Biochemist: A phenylalanine lies among the strands of our target, a VOC domain-containing protein, at a site that mixes hydrophobic and polar side chains.

The target sequence is: MDWKIELIHVPVSDVDRAKEFYERVGFHADHDQQVNDDLRFVQMTPPGSACSIAFGTGVGGSLQPGQQDTIQVVVPDADEALAHLRSAGVEAQGVDEQPWGRFVTFADPDGNAWTLQQLPAWSAGAGG

The starting minibinder, 72 residues long, is: GLGLTPDENGNISPKQMQKVVDIIQDAFEDPGVSEKEIEDLEDRLMELFRPNQRMQTFIRFLFRYLMKKRNQ

Folding the sequences together gives this model.
Amino acid sequence: MDWKIELIHVPVSDVDRAKEFYERVGFHADHDQQVNDDLRFVQMTPPGSACSIAFGTGVGGSLQPGQQDTIQVVVPDADEALAHLRSAGVEAQGVDEQPWGRFVTFADPDGNAWTLQQLPAWSAGAGG
Amino acid sequence: GLGLTPDENGNISPKQMQKVVDIIQDAFEDPGVSEKEIEDLEDRLMELFRPNQRMQTFIRFLFRYLMKKRNQ
Repeated sequence: MDWKIELIHVPVSDVDRAKEFYERVGFHADHDQQVNDDLRFVQMTPPGSACSIAFGTGVGGSLQPGQQDTIQVVVPDADEALAHLRSAGVEAQGVDEQPWGRFVTFADPDGNAWTLQQLPAWSAGAGG
Repeated sequence: GLGLTPDENGNISPKQMQKVVDIIQDAFEDPGVSEKEIEDLEDRLMELFRPNQRMQTFIRFLFRYLMKKRNQ
């Protein structure tokens, strides 16, 4: 079996604000389409990711803005990620050192949570 | 013809994307178009202009969204 997460809905209260926030974080805006009066579809992809997020008027189900629990993303360097987020005006927490990685956390303007993990050096060398 | 000319990365212009959206919406709004014909339209759009992954994601979402609205 070959299953891939392709698209994750992120519930937001203000589509333009969310788009601007995720652009500052470094996501690429793949689409921003006003399909009709009831549907605006914004699709954005983290750099290097095969998985995208989507939000907009009419997008998604019953979750209220900010109700998405943390989404965890691998990054190459937690210190660089933290510095980038802070330079973009994002309130981010870190770096949190753990045996299984180095972590940075932040939330979007509605409170949707994100966790960035730098893998530990032993996991990066093991595939050699 | 559709008049769609994707670039080398499979991207189309916003105007071309609007044409795709209009084609899809018109099919869902036409009472003479069956659910089977709508499903065939999705397949034909994927086959004819071979959209890149990001565009496929949007097109598939739009078909599912409109089908859900039709069944409500």

How do they meet?

Structural biologist: The binder's third helix lies across that residue, target Phe41, and its neighbours, while the first helix meets target Gln33 and Val35. All the structures and binding effects here are computed, and would need experiments to confirm them.

Biochemist: Do Met55Tyr and Phe61Val together weaken or strengthen binding?

Structural biologist: They weaken predicted binding, so the start remains the running best. In the third helix, Met55 rests against target His31, and Phe61 covers target Leu39, Phe41 and Val59. Valine may be too small for that patch, but the variant cannot be placed reliably, and either replacement could be responsible.

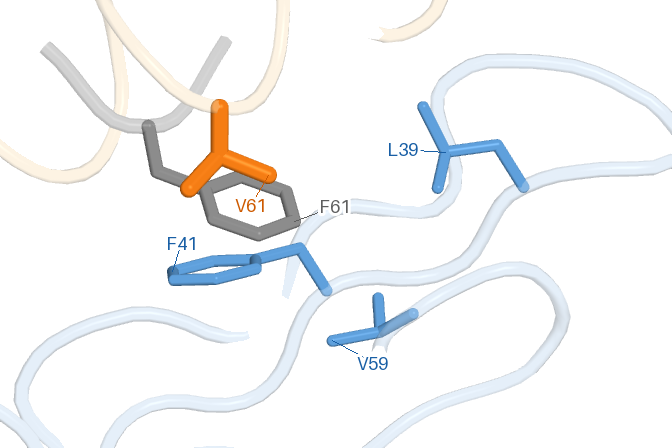
Phe61Val is shown with the old side chain gray, the new one orange, and target Leu39, Phe41 and Val59 blue. In every panel, a dashed line is a polar contact in that particular model; only those that persist from model to model count as bonds in the text.

Biochemist: Up, down or flat: binding after Met17Gln, Arg60Lys and Leu62Pro?

Structural biologist: Far down in the prediction, with no dependable bound arrangement. Beforehand, first-helix Met17 grazes target His31 and Gln33, while third-helix Arg60 pairs with target Glu6 and Leu62 meets target Val35. Proline could disrupt the helix, though this round doesn't isolate it.

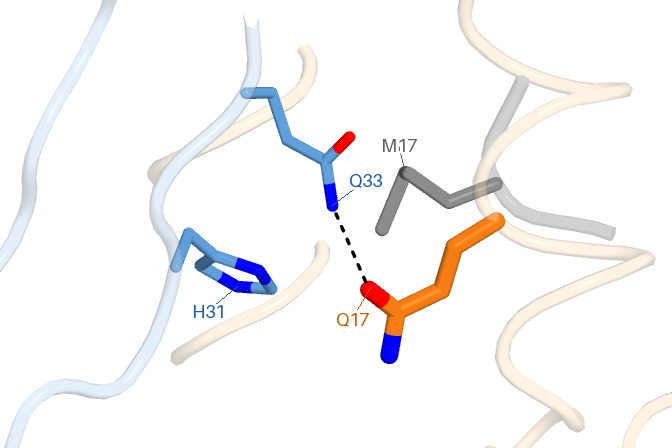
Met17Gln is shown beside target His31 and Gln33.

Biochemist: Is the Leu62Tyr variant predicted to be the better binder?

Structural biologist: Yes, and it becomes the running best. Tyrosine keeps leucine's contact with target Val35 and also reaches target Leu39, while binder Met17 settles against target Gln33. The larger ring probably covers more hydrophobic surface.

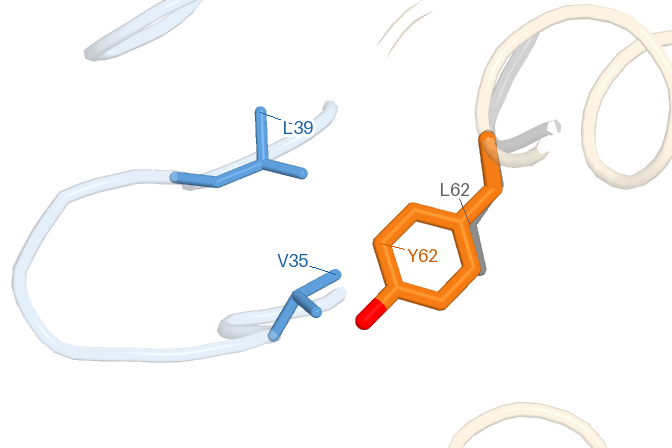
Leu62Tyr is shown beside target Val35 and Leu39.

Biochemist: If a variant adding Gln18Arg and Val21Ile were built, would it beat the running best?

Structural biologist: Most likely, yes, by the prediction, and both first-helix replacements carry forward. Gln18 only brushes target Gln33, whereas arginine hydrogen-bonds to the backbone of target Gln34 and Val35. Isoleucine keeps valine's packing against target Gln33 and adds Val35. Extra reach plausibly helps at both positions, but their contributions aren't separated.

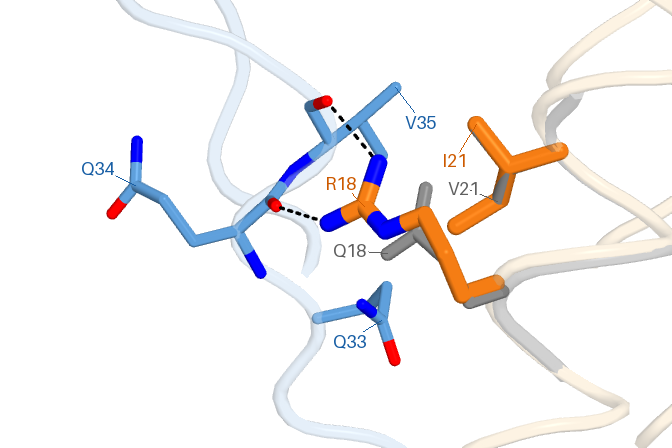
Val21Ile and Gln18Arg appear with target Gln33, Gln34 and Val35.

Biochemist: Are Arg54Asn, Thr57Asn and Tyr65Phe, all in the third helix, tolerated without loss of affinity?

Structural biologist: No, much of the predicted affinity is lost. Asn54 gives up arginine's salt bridge to target Asp30 and its hydrogen bonds to target Thr45 and the Ser49 backbone. Asn57 loses threonine's packing against target Leu7 and Gln43, and binder Arg60 loses its salt bridge. Phe65 still meets target Leu39. Both asparagines hydrogen-bond to target Gln43, apparently too little compensation.

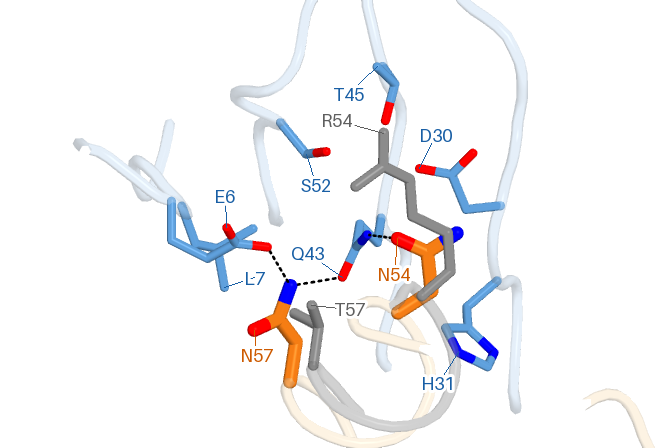
Arg54Asn and Thr57Asn appear with target Glu6, Leu7, Asp30, Gln43 and Thr45.

Biochemist: Any binding penalty from Tyr62Leu, Leu66Phe and Lys68Arg?

Structural biologist: None; they bring a predicted bonus and make the new running best. Returning to leucine at 62 drops the contact with target Leu39 but keeps Val35. Farther along the helix, Leu66 and Lys68 have no stable partners, whereas Phe66 lies against target Val35 and Arg68 skims target Gly58. Binder Gln25 also gains a hydrogen bond to target Asn36, and binder Phe58 meets target Gln33. The new ring may help, but credit belongs to the combination.

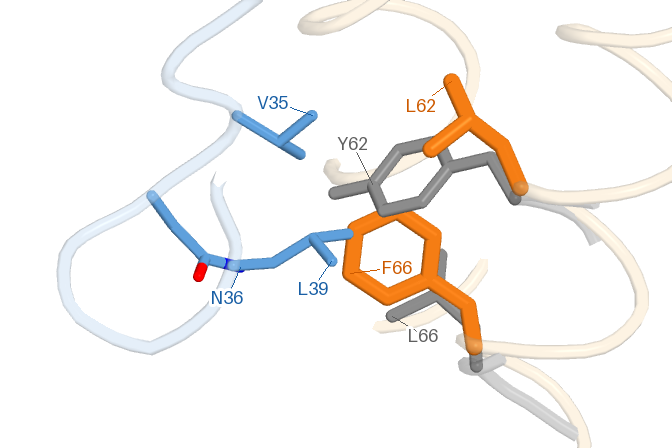
Tyr62Leu and Leu66Phe appear with target Val35, Asn36 and Leu39.

Biochemist: Do Thr57Met, Arg60Asn and Tyr65Ile weaken or strengthen binding?

Structural biologist: They greatly weaken modelled binding. Target Glu6 loses both its hydrogen bond from Thr57 and its salt bridge from Arg60, though it picks up binder Gln53. Met57 and Ile65 keep the old packing partners, so lost polar pairing is a plausible cause. Binder Arg54 also sheds some contacts.

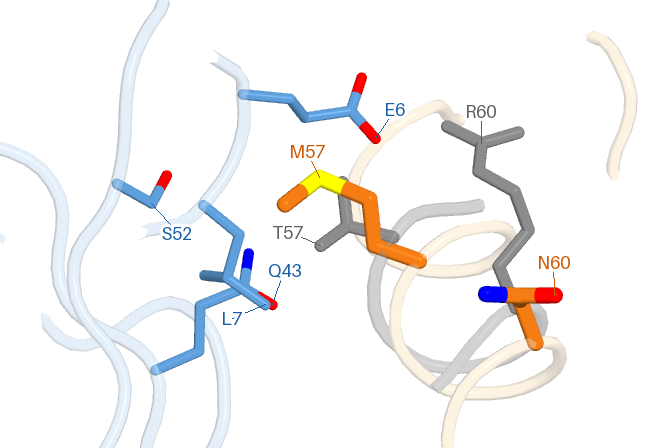
Thr57Met and Arg60Asn appear with target Glu6, Leu7, Gln43 and Ser52.

Biochemist: Is binding up, down or flat after Phe61Tyr?

Structural biologist: About flat, as computed, so phenylalanine stays. Tyrosine holds on to target Leu39 and Phe41 but loses Val59, suggesting that either ring covers enough of the patch.

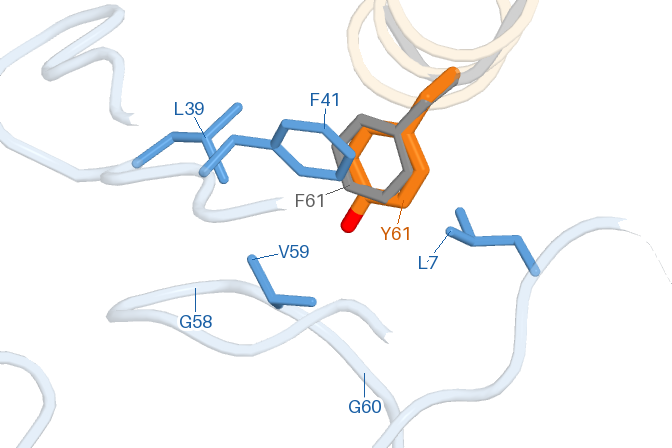
Phe61Tyr is shown among target Leu7, Leu39, Phe41 and Val59.

Biochemist: Is Arg60Leu predicted to give the better binder?

Structural biologist: No, a worse one. Leucine has no charge to pair with target Glu6 and finds no other lasting contact. Binder Gln53 hydrogen-bonds to that glutamate, which seems not to replace the salt bridge.

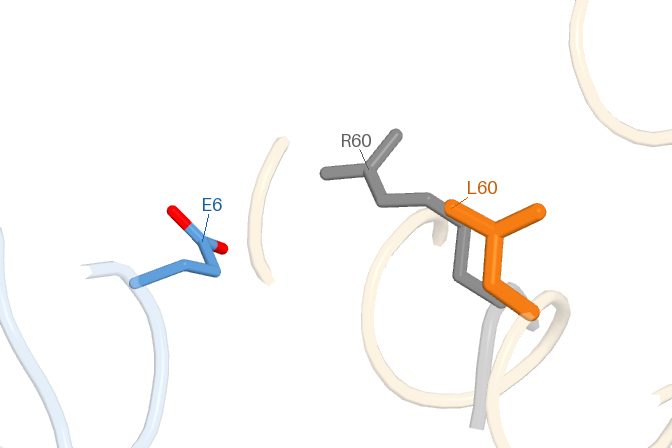
Arg60Leu is shown beside target Glu6.

Biochemist: Would a Tyr65Leu variant, once built, beat the running best?

Structural biologist: Probably not; it is expected to fall short. Both side chains touch target Leu39, while binder Phe66 shifts from target Val35 to Leu39. That rearrangement may matter, but the contacts don't clearly explain the loss.

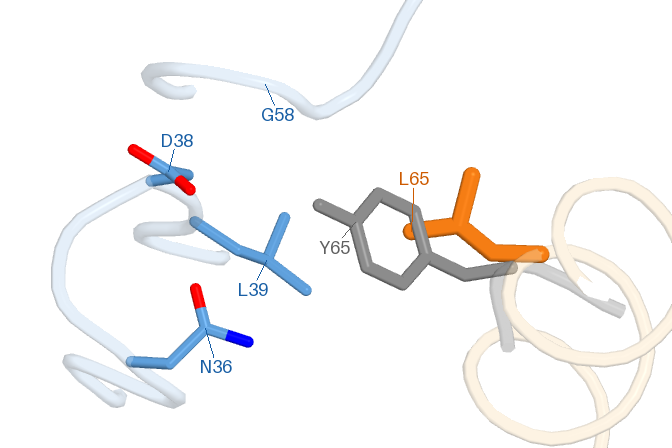
Tyr65Leu appears with target Asn36, Asp38, Leu39 and Gly58.

Biochemist: Are Gln53Arg and Phe58Val tolerated without losing affinity?

Structural biologist: No, computed affinity drops sharply. Gln53, early in the third helix, hydrogen-bonds to the backbone of target Ala50, whereas arginine merely brushes target Lys4 and Glu6. Phe58 spans target His31, Gln33, Val35 and Phe41, but valine reaches only His31 and Phe41. Either loss could contribute.

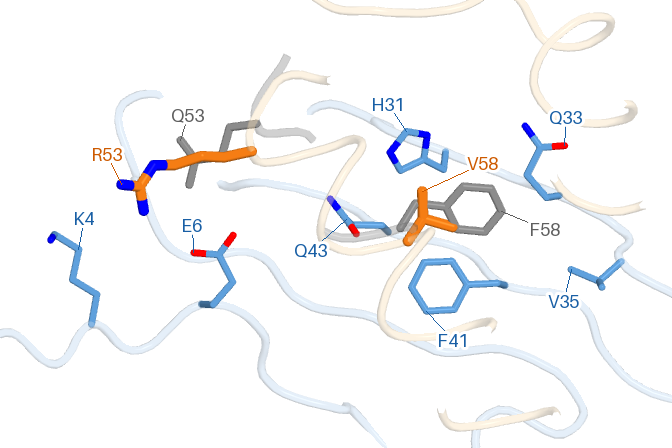
Phe58Val and Gln53Arg appear with target Lys4, Glu6, His31, Gln33, Val35 and Phe41.

Biochemist: Any penalty from Arg18Gln and Val20Leu?

Structural biologist: Yes, a predicted binding penalty. Glutamine loses arginine's hydrogen bonds to the target backbone, and binder Ile21 slips off target Gln33. Neither residue at binder position 20 steadily touches the target, making position 18 the likelier cause.

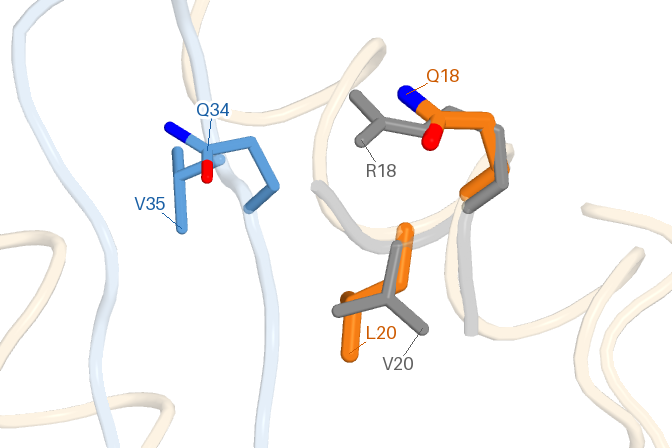
Arg18Gln and Val20Leu appear with target Gln34 and Val35.

Biochemist: Does Ile21Tyr weaken or strengthen binding?

Structural biologist: It weakens predicted binding severely. Tyrosine keeps target Val35 but loses Gln33. Nearby, binder Met17, Arg18 and Gln25 lose their contacts with target Gln33, Gln34 and Asn36, respectively. The ring may be too bulky for the first helix to sit closely.

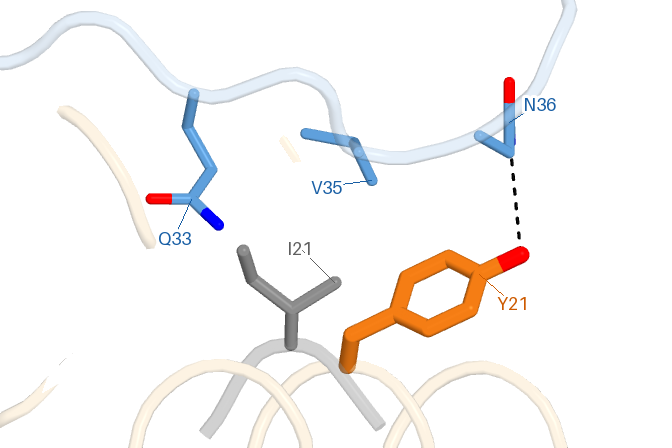
Ile21Tyr is shown beside target Gln33, Val35 and Asn36.

Biochemist: Up, down or flat after Arg18Ile?

Structural biologist: Modelled binding is far down. The hydrogen bonds to the backbone of target Gln34 and Val35 vanish, with no other contact changing. That stretch of strand seems to need a long hydrogen-bond donor, and isoleucine's side chain is short and nonpolar.

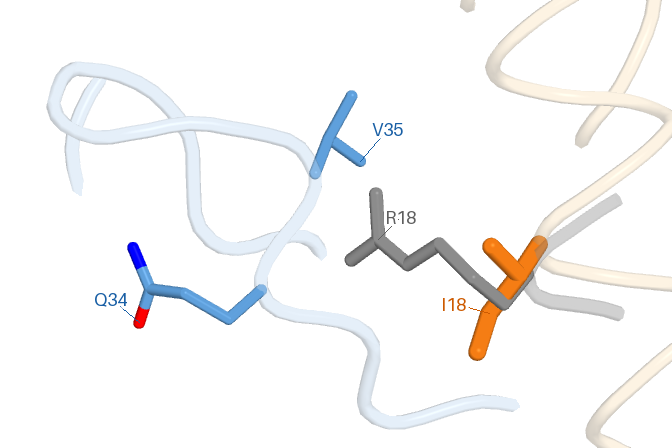
Arg18Ile is shown beside target Gln34 and Val35.

Biochemist: Is the variant with Arg18Leu and Phe58Trp predicted to bind better?

Structural biologist: No, far worse. Leu18 loses the same hydrogen bonds and only grazes target Gln33. Trp58 retains target His31, Gln33 and Phe41 but loses Val35. Since replacing Arg18 alone can be very costly, tryptophan's own effect is uncertain.

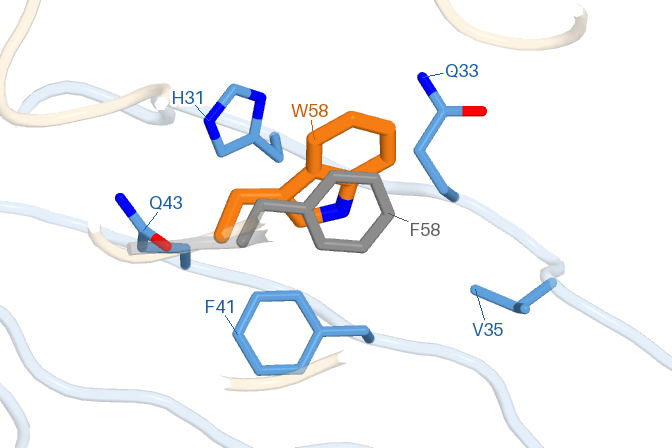
Phe58Trp appears with target His31, Gln33, Val35, Phe41 and Gln43.

Biochemist: Suppose Arg18Met, Arg54Glu and Phe61Leu were built together. Would that beat the running best?

Structural biologist: Probably not; it is predicted to fall far short, and its placement is too uncertain to read new contacts. Glutamate could repel target Asp30, Arg54's former partner, but the round also removes Arg18's donor group and Phe61's ring.

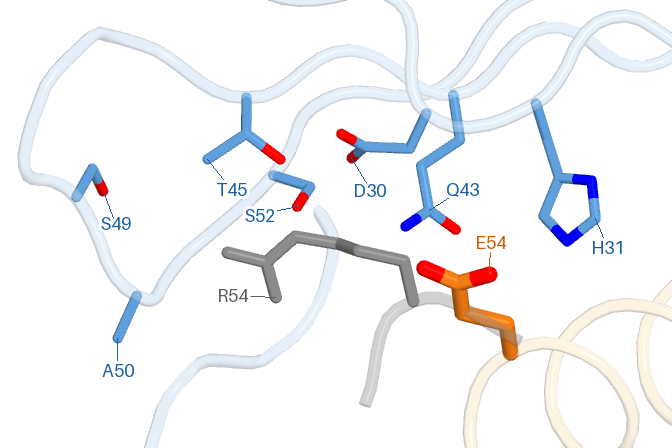
Arg54Glu appears with target Asp30, His31, Thr45 and Ser49.

Biochemist: Are Leu41Met, Gln53Pro and Arg68Glu tolerated with affinity intact?

Structural biologist: No, predicted affinity falls. Binder position 41, in the second helix, has no lasting target contact either way. Proline loses glutamine's bond to target Ala50, and Glu68 loses the light touch on target Gly58. Binder Thr57 also stops hydrogen-bonding to target Glu6. The lost bonds may explain it, though no replacement is isolated.

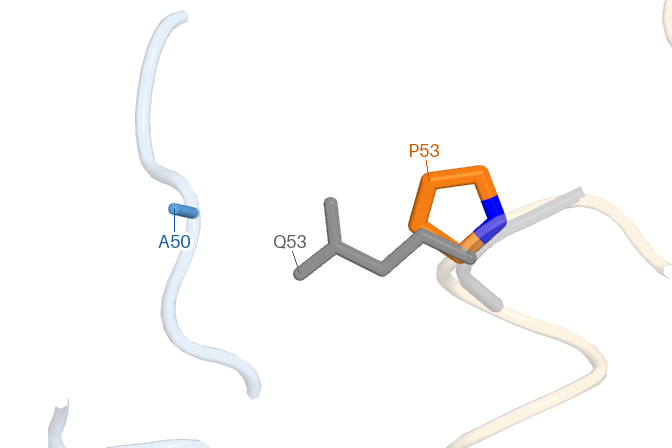
Gln53Pro is shown beside target Ala50.

Biochemist: Any binding penalty from Met17Ile and Met55Arg?

Structural biologist: Yes, a computed penalty. Ile17 still meets target Gln33, and Arg55 keeps the packing against target His31 while adding hydrogen bonds to it and the Asp30 backbone. However, binder Arg54's backbone bond moves from target His31 to Gln43, Gln25 releases target Asn36, and Phe58 leaves target Val35. The new bonds may come at the expense of the surrounding fit.

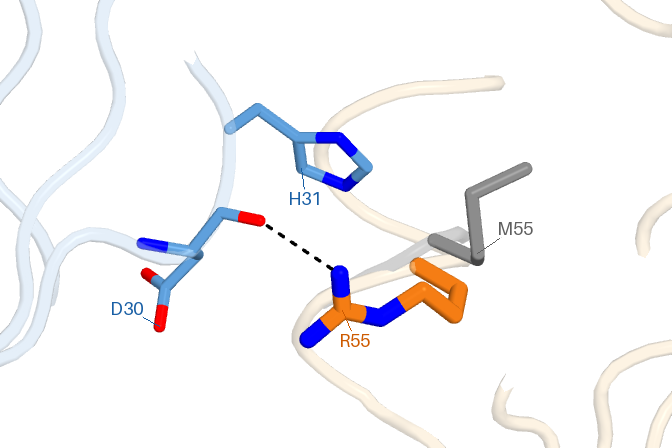
Met55Arg is shown beside target Asp30 and His31.

Biochemist: Which design ranks highest overall?

Structural biologist: The one carrying Gln18Arg, Val21Ile, Leu66Phe and Lys68Arg, with leucine back at 62. It is predicted to bind far better than the start, and its interface is modelled with confidence.

Its sequence is: GLGLTPDENGNISPKQMRKVIDIIQDAFEDPGVSEKEIEDLEDRLMELFRPNQRMQTFIRFLFRYFMRKRNQ

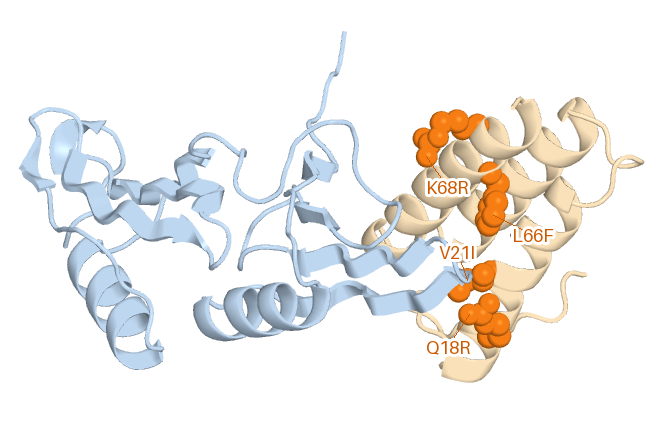
The whole final complex shows the target in pale blue and the binder in pale orange, with side chains that differ from the start as orange spheres.

Biochemist: So what does this target want from a binder?

Structural biologist: The predictions favor a hydrophobic third-helix face over target Val35, Leu39 and Phe41: Phe58, phenylalanine or tyrosine at 61, Leu62 with Phe66, and Tyr65. Tyrosine at 62 also helps when 66 is leucine. On the first helix, they favor Arg18 reaching the target backbone and a compact hydrophobic residue such as Ile21.

Around that core, they favor Arg60 and Thr57 at target Glu6, Arg54 at target Asp30, and Gln53 at target Ala50, although support for binder positions 53, 54, 57, 58 and 66 comes only from combined replacements. They argue against nonpolar residues at 18 or 60, a bulky ring at 21 and leucine at 65, and more tentatively against shrinking the central aromatics, an acid at 54 or proline in the third helix.